Designing an antibody Fv against a GFA family protein

The starting design is an antibody Fv that rests both of its chains against a GFA family protein from Pseudomonadota. Every structure and binding effect here is a prediction model's estimate, and none has been measured.

Target sequence: MSKQSGSCLCGKVKFSLETDNHSLSACHCSTCRKWSAGPLMTIMHNGKIQFENTEFIKNYNSSEWAERGFCSECGTHLYYHLKNSDQYSRMDT

Starting design: VH: EVQLVESGGGLVQPGKSLKLSCEASGFTSDDNWMHWVRQAPGRGLESVAYIKDDGGTTKYADAVKGRFTVSRDNAKNLLFLQMNILKSEDTAMYYCARRQKNNMYWGQGTMVTVSS VL: DIQMTQSPSSLPASLGDRVTINCQASQDVMYPLNWYQQKPGKAPKLLIYYIKKLADGVPSRFSGSGSGRDSSFTISSLESEDIGSYYCQQAEDSLWTFGPGTKLEIK

A model of the two together, with the target as the first chain:
């Protein structure tokens, strides 16, 4: 496990996690393409992501099984979350 | 106990209309979407439409767009499918489906037959 | 749009066999990929969600593996009540997309 950290473009939301997965994954479905204006590029994580300044995070109920988080100030996409699970995918920021 | 019961199916002539209902009971979450899925006799499953928990966001399969309308009454736990300008290819068992936590619940279906 | 395919379309098998059904998406997708069982005359029943997680009450002989693009569903030892049709489902797109199904028969 190694610690990874990052932030949104404006810096208001910061995150950290410990993971052994560094592989990028892509999703080409129409929901992901509309949300991302391109394929959704993520790193899968099975566990919690620690966020700072969470008052700047908005959550969107994007499909039956999943929801997405983004920064309310700059629009940076932060996470994709499979509902009722610990399975998050973070954006490669 | 979680339950979904479809109703309103039957035999109708091409070009006519039919309204399906689905009554949900026992669900503990009100943020779940509701879905209509159909299955022609001897064929596979096909998504027809969904409506989001807000009651206003909908999506339709291309084959039914402009002819079918999905709606819901959250206070009464009802889901509806208004089917207009019915065609023979709309003949199918119609199921409603709704998630609770990590399971997907289905009704037993209501049969729609479009035939002259 | 994402198209889903399944193989085989029909699968005769003997009791006790290990059975594998494959599902492919037309492009890379990661989430959520589910598996359903449908017995004759019955509504579909969710068996596997998020590629490999067992739904509540589903026997441990059922399992899922792979990715959203290339997934597999396995029955480790076929039982007589396992007769029916099996569908994969891509459930992240705007509308759900089901595979065409696999009919599992005891020979």
């Amino acid at each position: 496990m190694s610690k990874q950290s990052g932030s949104c473009l404006c810096g208001k939301v910061k995150f950290s996690l410990e993971t052994d997965n560094h592989s990028l994954s892509a999703c080409h479905c129409s929901t992901c393409r509309k949300w991302s204006a391109g394929p959704l590029m993520t790193i899968m994580h099975n566990g919690k992501i620690q966020f700072e300044n969470t008052e700047f995070i908005k959550n969107y109920n994007s499909s039956e099984w999943a929801e997405r988080g983004f920064c309310s100030e700059c629009g940076t996409h932060l996470y994709y979350h499979l509902k009722n699970s610990d399975q998050y995918s973070r954006m490669d920021t | 106990e979680v339950q979904l019961v479809e109703s309103g199916g039957g035999l109708v002539q091409p070009g006519k209309s039919l309204k399906l209902s689905c009554e949900a009971s026992g669900f503990t979450s009100d943020d779940n979407w509701m879905h209509w899925v159909r299955q022609a006799p001897g064929r596979g499953l096909e998504s027809v439409a969904y409506i989001k928990d807000d009651g206003g966001t909908t999506k339709y399969a291309d084959a039914v767009k402009g002819r079918f309308t999905v709606s819901r009454d959250n206070a009464k736990n009802l889901l509806f499918l208004q089917m207009n300008i019915l065609k023979s290819e709309d003949t199918a068992m119609y199921y409603c489906a709704r998630r609770q936590k990590n399971n997907m619940y289905w009704g037993q279906g209501t049969m729609v037959t479009v035939s002259s | 749009d994402i198209q889903m395919t399944q193989s085989p379309s029909s699968l005769p098998a003997s009791l006790g066999d290990r059975v594998t059904i494959n599902c492919q998406a037309s492009q890379d997708v990661m989430y959520p990929l589910n598996w359903y069982q449908q017995k004759p005359g019955k509504a579909p029943k969710l068996l596997i969600y998020y590629i490999k997680k067992l739904a509540d009450g589903v026997p441990s002989r059922f399992s899922g593996s792979g990715s959203g693009r290339d997934s597999s569903f396995t029955i480790s030892s076929l039982e007589s009540e396992d007769i029916g049709s099996y569908y994969c489902q891509q459930a992240e797109d705007s509308l759900w997309t089901f595979g065409p199904g696999t009919k599992l028969e005891i020979k």

Numbering runs sequentially along each chain, without an antibody numbering scheme. Heavy-chain Trp33, His35, Arg99 and Met104 gather around target Glu64. Light-chain Pro32, Tyr49 and Tyr50 lie against target Trp65, while light-chain Glu92 forms a salt bridge with target Arg68. Each variant is compared with the baseline, the best design so far.

Heavy-chain Lys101 grazes target Trp65 and Asn84, and heavy-chain Asn102 hydrogen-bonds to the latter's backbone. Light-chain Tyr31 lies against target Met44, Tyr80 and Leu82 and hydrogen-bonds to target Ser89. Is heavy-chain K101V/N102H with light-chain Y31W a downgrade? Yes, a large predicted downgrade. No reliable bound arrangement emerges, so contacts cannot show which replacement is responsible.

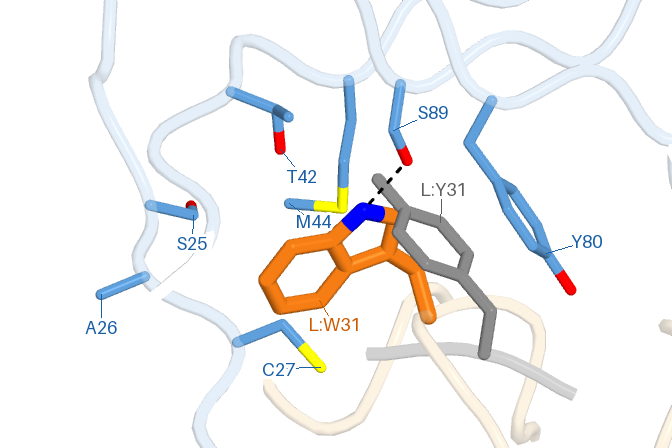
Light-chain Y31W is shown near target Met44, Tyr80 and Ser89, with the old side chain gray, the new one orange and target residues blue. The close-ups each come from a single predicted structure, whose polar contacts are dashed; the description keeps to bonds found in a majority of the models.

Light-chain Y31F/Y50F removes two hydroxyls, from tyrosines that hydrogen-bond to target Ser89 and to the backbone of target Trp65 and Lys83, respectively. Can you order it without worrying about losing binding? Yes, binding is predicted to hold steady, and the baseline stays. The bonds disappear, but both rings still meet target Leu82, suggesting that packing matters more here than the hydroxyls.

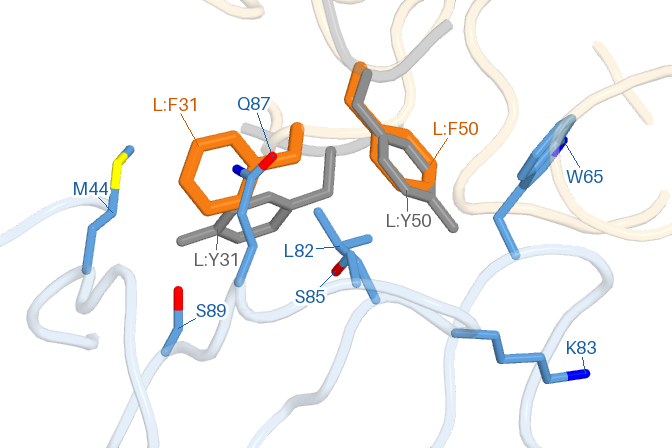
Light-chain Y31F/Y50F is shown with target Met44, Trp65, Leu82 and Ser89.

Light-chain Met30 touches target Cys27, light-chain Pro32 rests on target Trp65 and Leu82, and light-chain Lys53 just reaches target Ser85 and Gln87. Is light-chain M30R/P32I/K53R a stronger binder than the baseline? Yes, it is predicted to be stronger, and it becomes the baseline. Light-chain Arg30 adds packing with target Cys32 and Tyr80 and a hydrogen bond to target Ser89. Light-chain Ile32 meets target Trp65 and Ala66, and light-chain Arg53 hydrogen-bonds to target Gln87. Arginine's reach and isoleucine's nonpolar bulk may both help, though their shares cannot be separated.

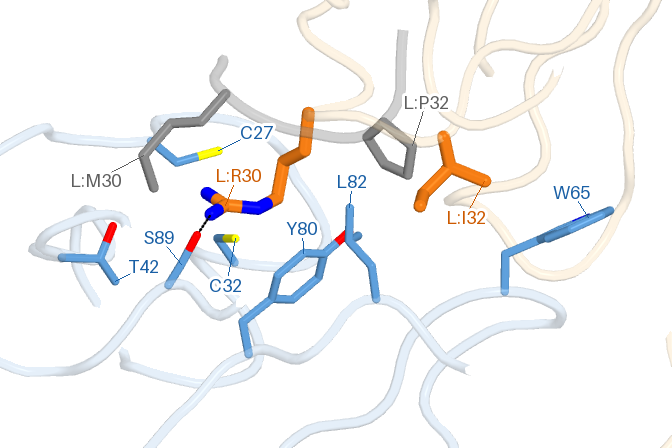
Light-chain M30R/P32I is shown with target Cys27, Cys32, Trp65, Tyr80 and Ser89.

Heavy-chain Arg99 forms a salt bridge with target Glu64, light-chain Tyr31 now touches only target Leu82, and light-chain Tyr50 covers target Trp65 and Leu82. Would you keep or drop heavy-chain R99V with light-chain Y31R/Y50W? Drop it; predicted binding suffers. The new arginine hydrogen-bonds to target Gln87, but the tryptophan lacks tyrosine's backbone bonds. Valine still touches target Glu64 and Trp65 while neighboring heavy-chain residues lose packing, so a looser fit may be the cause.

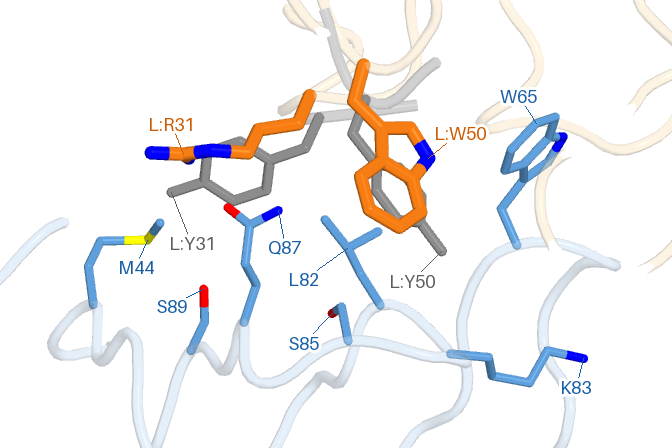
Light-chain Y31R/Y50W is shown with target Trp65, Leu82, Ser85 and Gln87.

Light-chain Arg30 lies along target Cys27, Cys32 and Tyr80, while light-chain Ile32 and framework residue Tyr49 both touch target Trp65. Should light-chain R30F/I32E/Y49I count as a downgrade? Yes, the predicted loss is severe. The complex cannot be modelled with confidence. One possible cause is the cost of burying a charged glutamate against target Trp65.

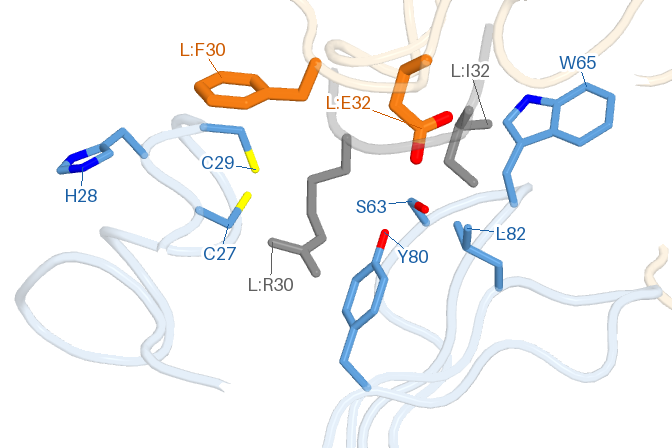
Light-chain R30F/I32E is shown with target Cys27, Trp65, Tyr80 and Leu82.

Heavy-chain Asp31 pairs with target Lys83, heavy-chain Met104 rests on target Glu64 and Trp65, and light-chain Tyr50 contacts that same tryptophan. Can you safely order heavy-chain D31E/M104F with light-chain Y50W? No, binding is expected to drop sharply. There is no dependable structure to inspect, although two bulkier side chains might crowd target Trp65.

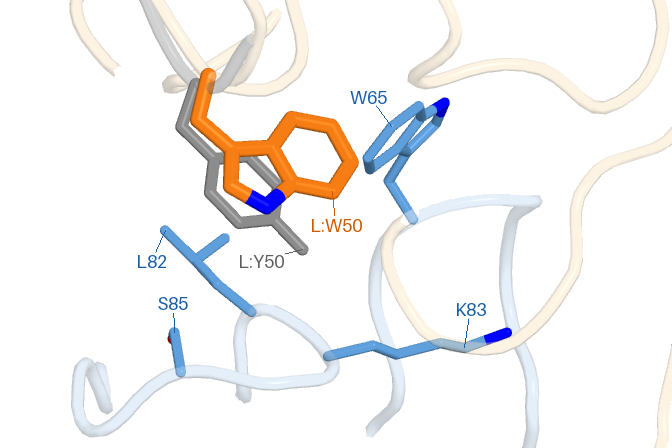
Light-chain Y50W, laid onto the earlier design's pose, is shown with target Trp65, Leu82, Lys83 and Ser85.

Light-chain R30M/I32A/R53K replaces the arginines bonded to target Ser89 and Gln87 and the isoleucine against target Trp65 and Ala66. Is this variant stronger than the baseline? No, it is predicted to be weaker. Methionine still packs around target Cys27 and Tyr80, but both hydrogen bonds go and alanine falls short of target Trp65. Any of these losses could contribute.

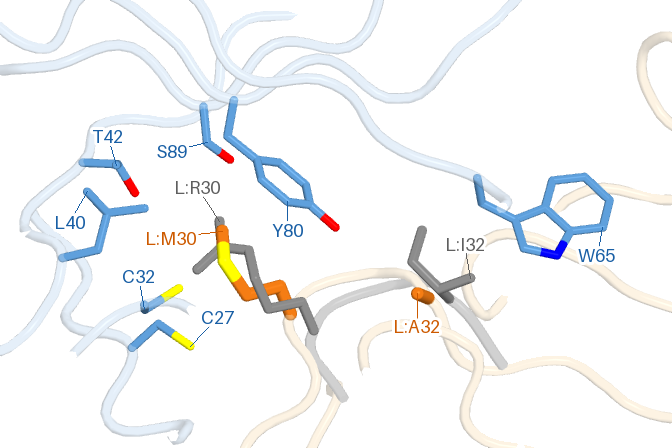
Light-chain R30M/I32A is shown with target Cys27, Leu40, Trp65 and Tyr80.

Heavy-chain Asn102 bonds to the backbone of target Asn84, light-chain Tyr31 leans on target Leu82, and light-chain Arg53 bonds to target Gln87. Would you keep heavy-chain N102P with light-chain Y31N/R53Q? Drop it; computed binding suffers badly. The new asparagine bonds to target Gln87, but neither proline nor glutamine holds a lasting contact. Proline may also constrain the third heavy-chain loop unfavorably.

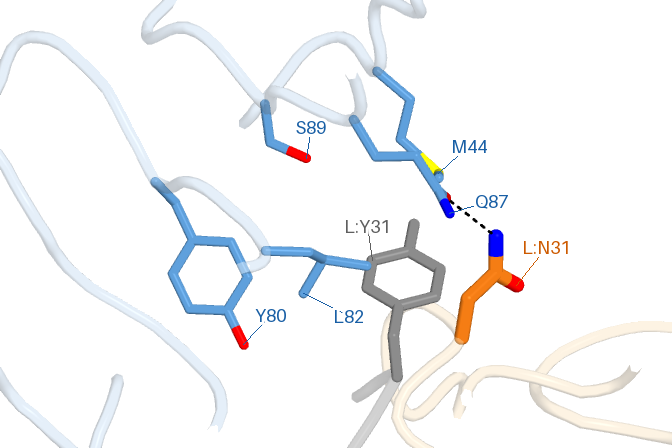
Light-chain Y31N is shown with target Leu82, Gln87 and Ser89.

Heavy-chain Asp31 forms a salt bridge with target Lys83. Heavy-chain Arg99 forms another with target Glu64 and bonds to its backbone, while sitting near the positive charge of target Lys83. Is heavy-chain D31N/R99L a downgrade? No, it is a predicted upgrade and becomes the baseline. Asparagine makes no lasting contact, and leucine retains the packing against target Glu64 and Trp65. Both salt bridges are gone, so keeping that packing without a partly buried, repelled charge may be worth more than the bridges.

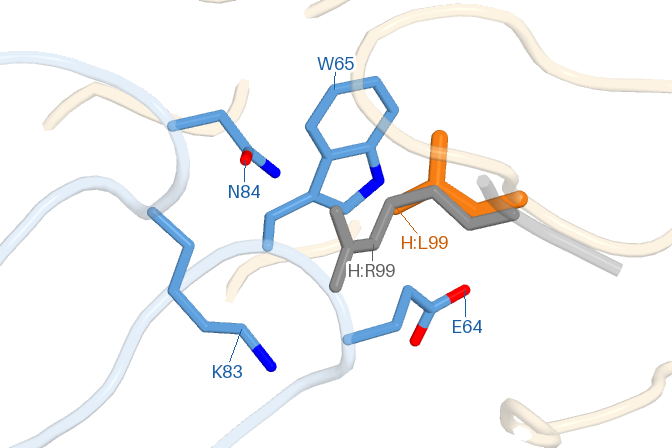
Heavy-chain R99L is shown with target Glu64, Trp65, Lys83 and Asn84.

Light-chain Tyr31 touches target Leu82, light-chain Ile32 touches target Trp65, and light-chain Tyr50 touches both. Can you order light-chain Y31L/I32F/Y50F without risking binding? No, predicted binding falls steeply. Both phenylalanines reach those target residues, but leucine makes little contact and heavy-chain Met104 loses target Trp65. Since light-chain Y50F is tolerated in an earlier variant, crowding by the ring at light-chain position 32 is a plausible suspect.

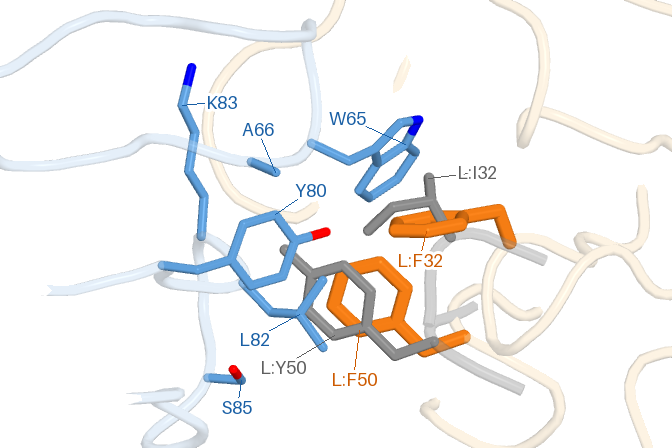
Light-chain I32F/Y50F is shown with target Trp65, Ala66 and Leu82.

Heavy-chain Asn102 now only brushes target Trp65, Lys83 and Asn84. Light-chain Arg30 contacts target Cys27, Cys32, Tyr80 and Ser89, close to the like charge of target Arg68. Is heavy-chain N102D with light-chain R30G a stronger binder? No, it is predicted to be about equivalent, so the baseline stays. Both new residues make little contact. Relief of repulsion and new hydrogen bonds from other residues to target Asn84 may offset the lost packing.

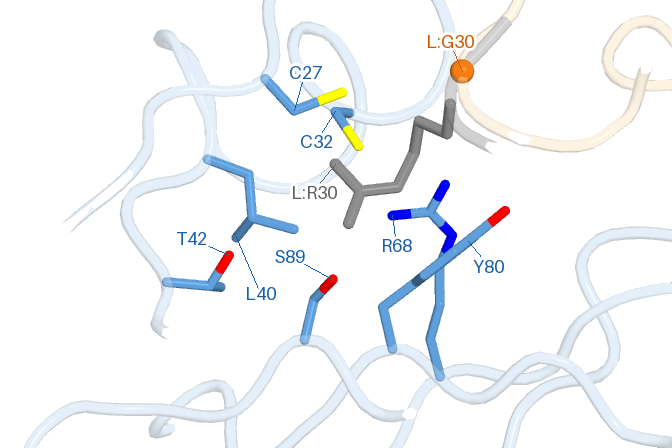
Light-chain R30G is shown with target Cys27, Arg68, Tyr80 and Ser89.

Light-chain R30M/Y31G/I32A changes consecutive residues that rest on target Tyr80, Leu82 and Trp65, respectively. Would you keep it or drop it? Drop it; modelled binding suffers. Methionine holds target Cys27 and Tyr80 without the bond to target Ser89, while glycine and alanine only skim the surface. Both variants containing light-chain I32A lose ground, which suggests alanine is too small, but both also contain light-chain R30M.

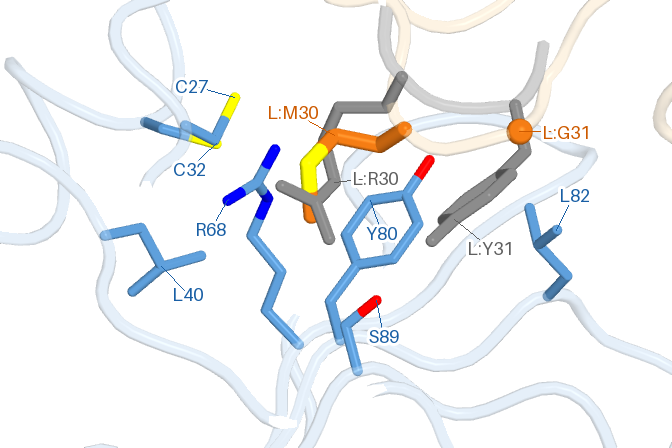
Light-chain R30M/Y31G is shown with target Cys27, Tyr80, Leu82 and Ser89.

Heavy-chain Ser29 and Gln100 have no lasting target contact, and light-chain Tyr31 lies against target Leu82. Is heavy-chain S29D/Q100Y with light-chain Y31G a downgrade? No, it is a predicted upgrade and is carried forward as the baseline. The new heavy-chain residues still make no stable contact, and glycine only grazes target Leu82. Nearby, however, the light-chain Arg30 backbone bonds to target Tyr80, light-chain Ile32 reaches target Leu82, and light-chain Glu92 bonds to target Thr31. Glycine may let its loop settle closer, though indirect heavy-chain effects remain possible.

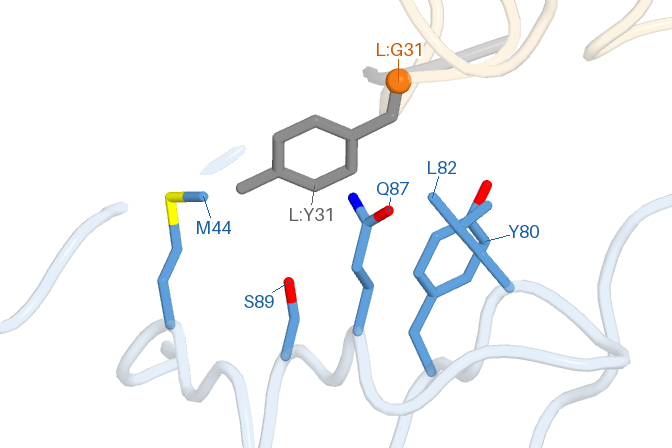
Light-chain Y31G is shown with target Met44, Tyr80 and Leu82.

Heavy-chain Asn32 brushes target Glu64, heavy-chain Trp33 spans target Asn61, Ser63 and Glu64, and light-chain Tyr50 covers target Trp65 and Leu82. Can you order heavy-chain N32Q/W33Y with light-chain Y50R without concern? No, binding is expected to drop greatly. Glutamine holds no contact, while the new tyrosine stays on the same target stretch. Arginine keeps target Trp65 but loses target Leu82 and the backbone bonds. Trading a ring for a positive charge near target Lys83 may be the main cost.

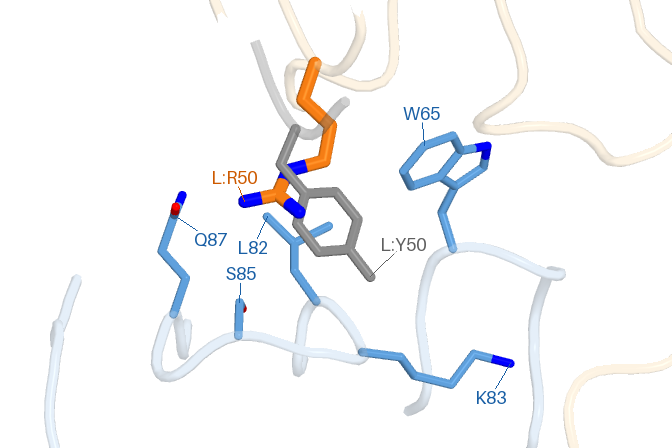
Light-chain Y50R is shown with target Trp65, Leu82 and Lys83.

Heavy-chain Leu99 sits against target Glu64 and Trp65, light-chain Asp28 meets target Cys27, and light-chain Arg30 spans target Cys27, Cys29, Cys32 and Tyr80. Is heavy-chain L99A with light-chain D28S/R30Q stronger than the baseline? No, it is predicted to be far weaker. Alanine loses target Trp65, and serine makes only glancing contact. Glutamine bonds to target Thr42 and Ser89 but gives up target Cys29 and Cys32. Thinner packing from both chains probably outweighs the added polar contacts.

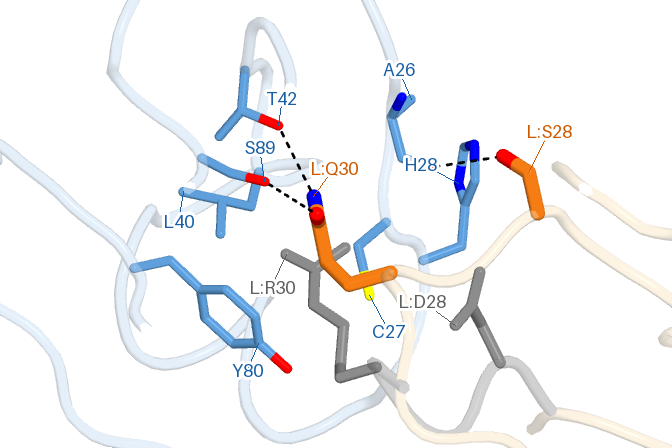
Light-chain D28S/R30Q is shown with target Cys27, Thr42, Tyr80 and Ser89.

The best design overall carries heavy-chain S29D/D31N/R99L/Q100Y and light-chain M30R/Y31G/P32I/K53R. It is predicted to bind far better than the starting design, and its interface is modelled with confidence.

Final design: VH: EVQLVESGGGLVQPGKSLKLSCEASGFTDDNNWMHWVRQAPGRGLESVAYIKDDGGTTKYADAVKGRFTVSRDNAKNLLFLQMNILKSEDTAMYYCARLYKNNMYWGQGTMVTVSS VL: DIQMTQSPSSLPASLGDRVTINCQASQDVRGILNWYQQKPGKAPKLLIYYIKRLADGVPSRFSGSGSGRDSSFTISSLESEDIGSYYCQQAEDSLWTFGPGTKLEIK

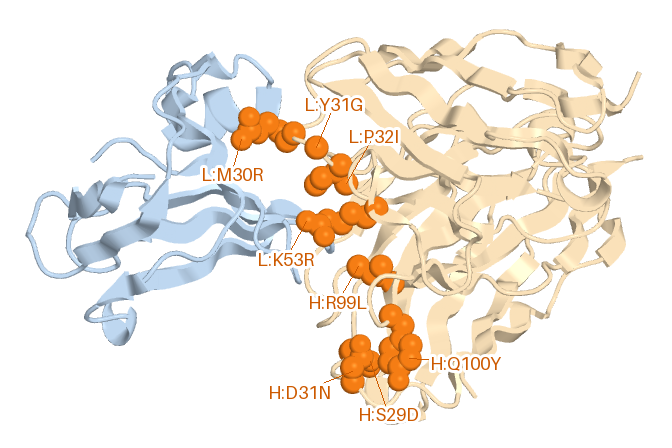
The whole final complex is shown with the target pale blue, the binder pale orange and side chains that differ from the start as orange spheres.

The predictions favor a snug, largely nonpolar enclosure for target Trp65 and Leu82. It comes from aliphatic side chains at heavy-chain Leu99 and Met104 and light-chain Ile32, with aromatic rings at light-chain Tyr49 and Tyr50. Heavy-chain Trp33 adds a broad ring against the adjoining target stretch. Polar partners surround this core: heavy-chain His35 and light-chain Ser94 for target Glu64, light-chain Glu92 for target Arg68, light-chain Gln27 for target Ser30, and light-chain Arg53 for target Gln87. Light-chain Arg30 followed by Gly31 suits the surface around target Tyr80, although one variant gives up that arginine without a net loss.

The predictions disfavor combinations that put a charge or a larger ring at light-chain positions 32 or 50, enlarge heavy-chain Met104, or shrink light-chain Ile32 or heavy-chain Leu99. Because every variant changes several residues, these preferences are inferences, and the most consistent is to keep target Trp65 closely packed without crowding it.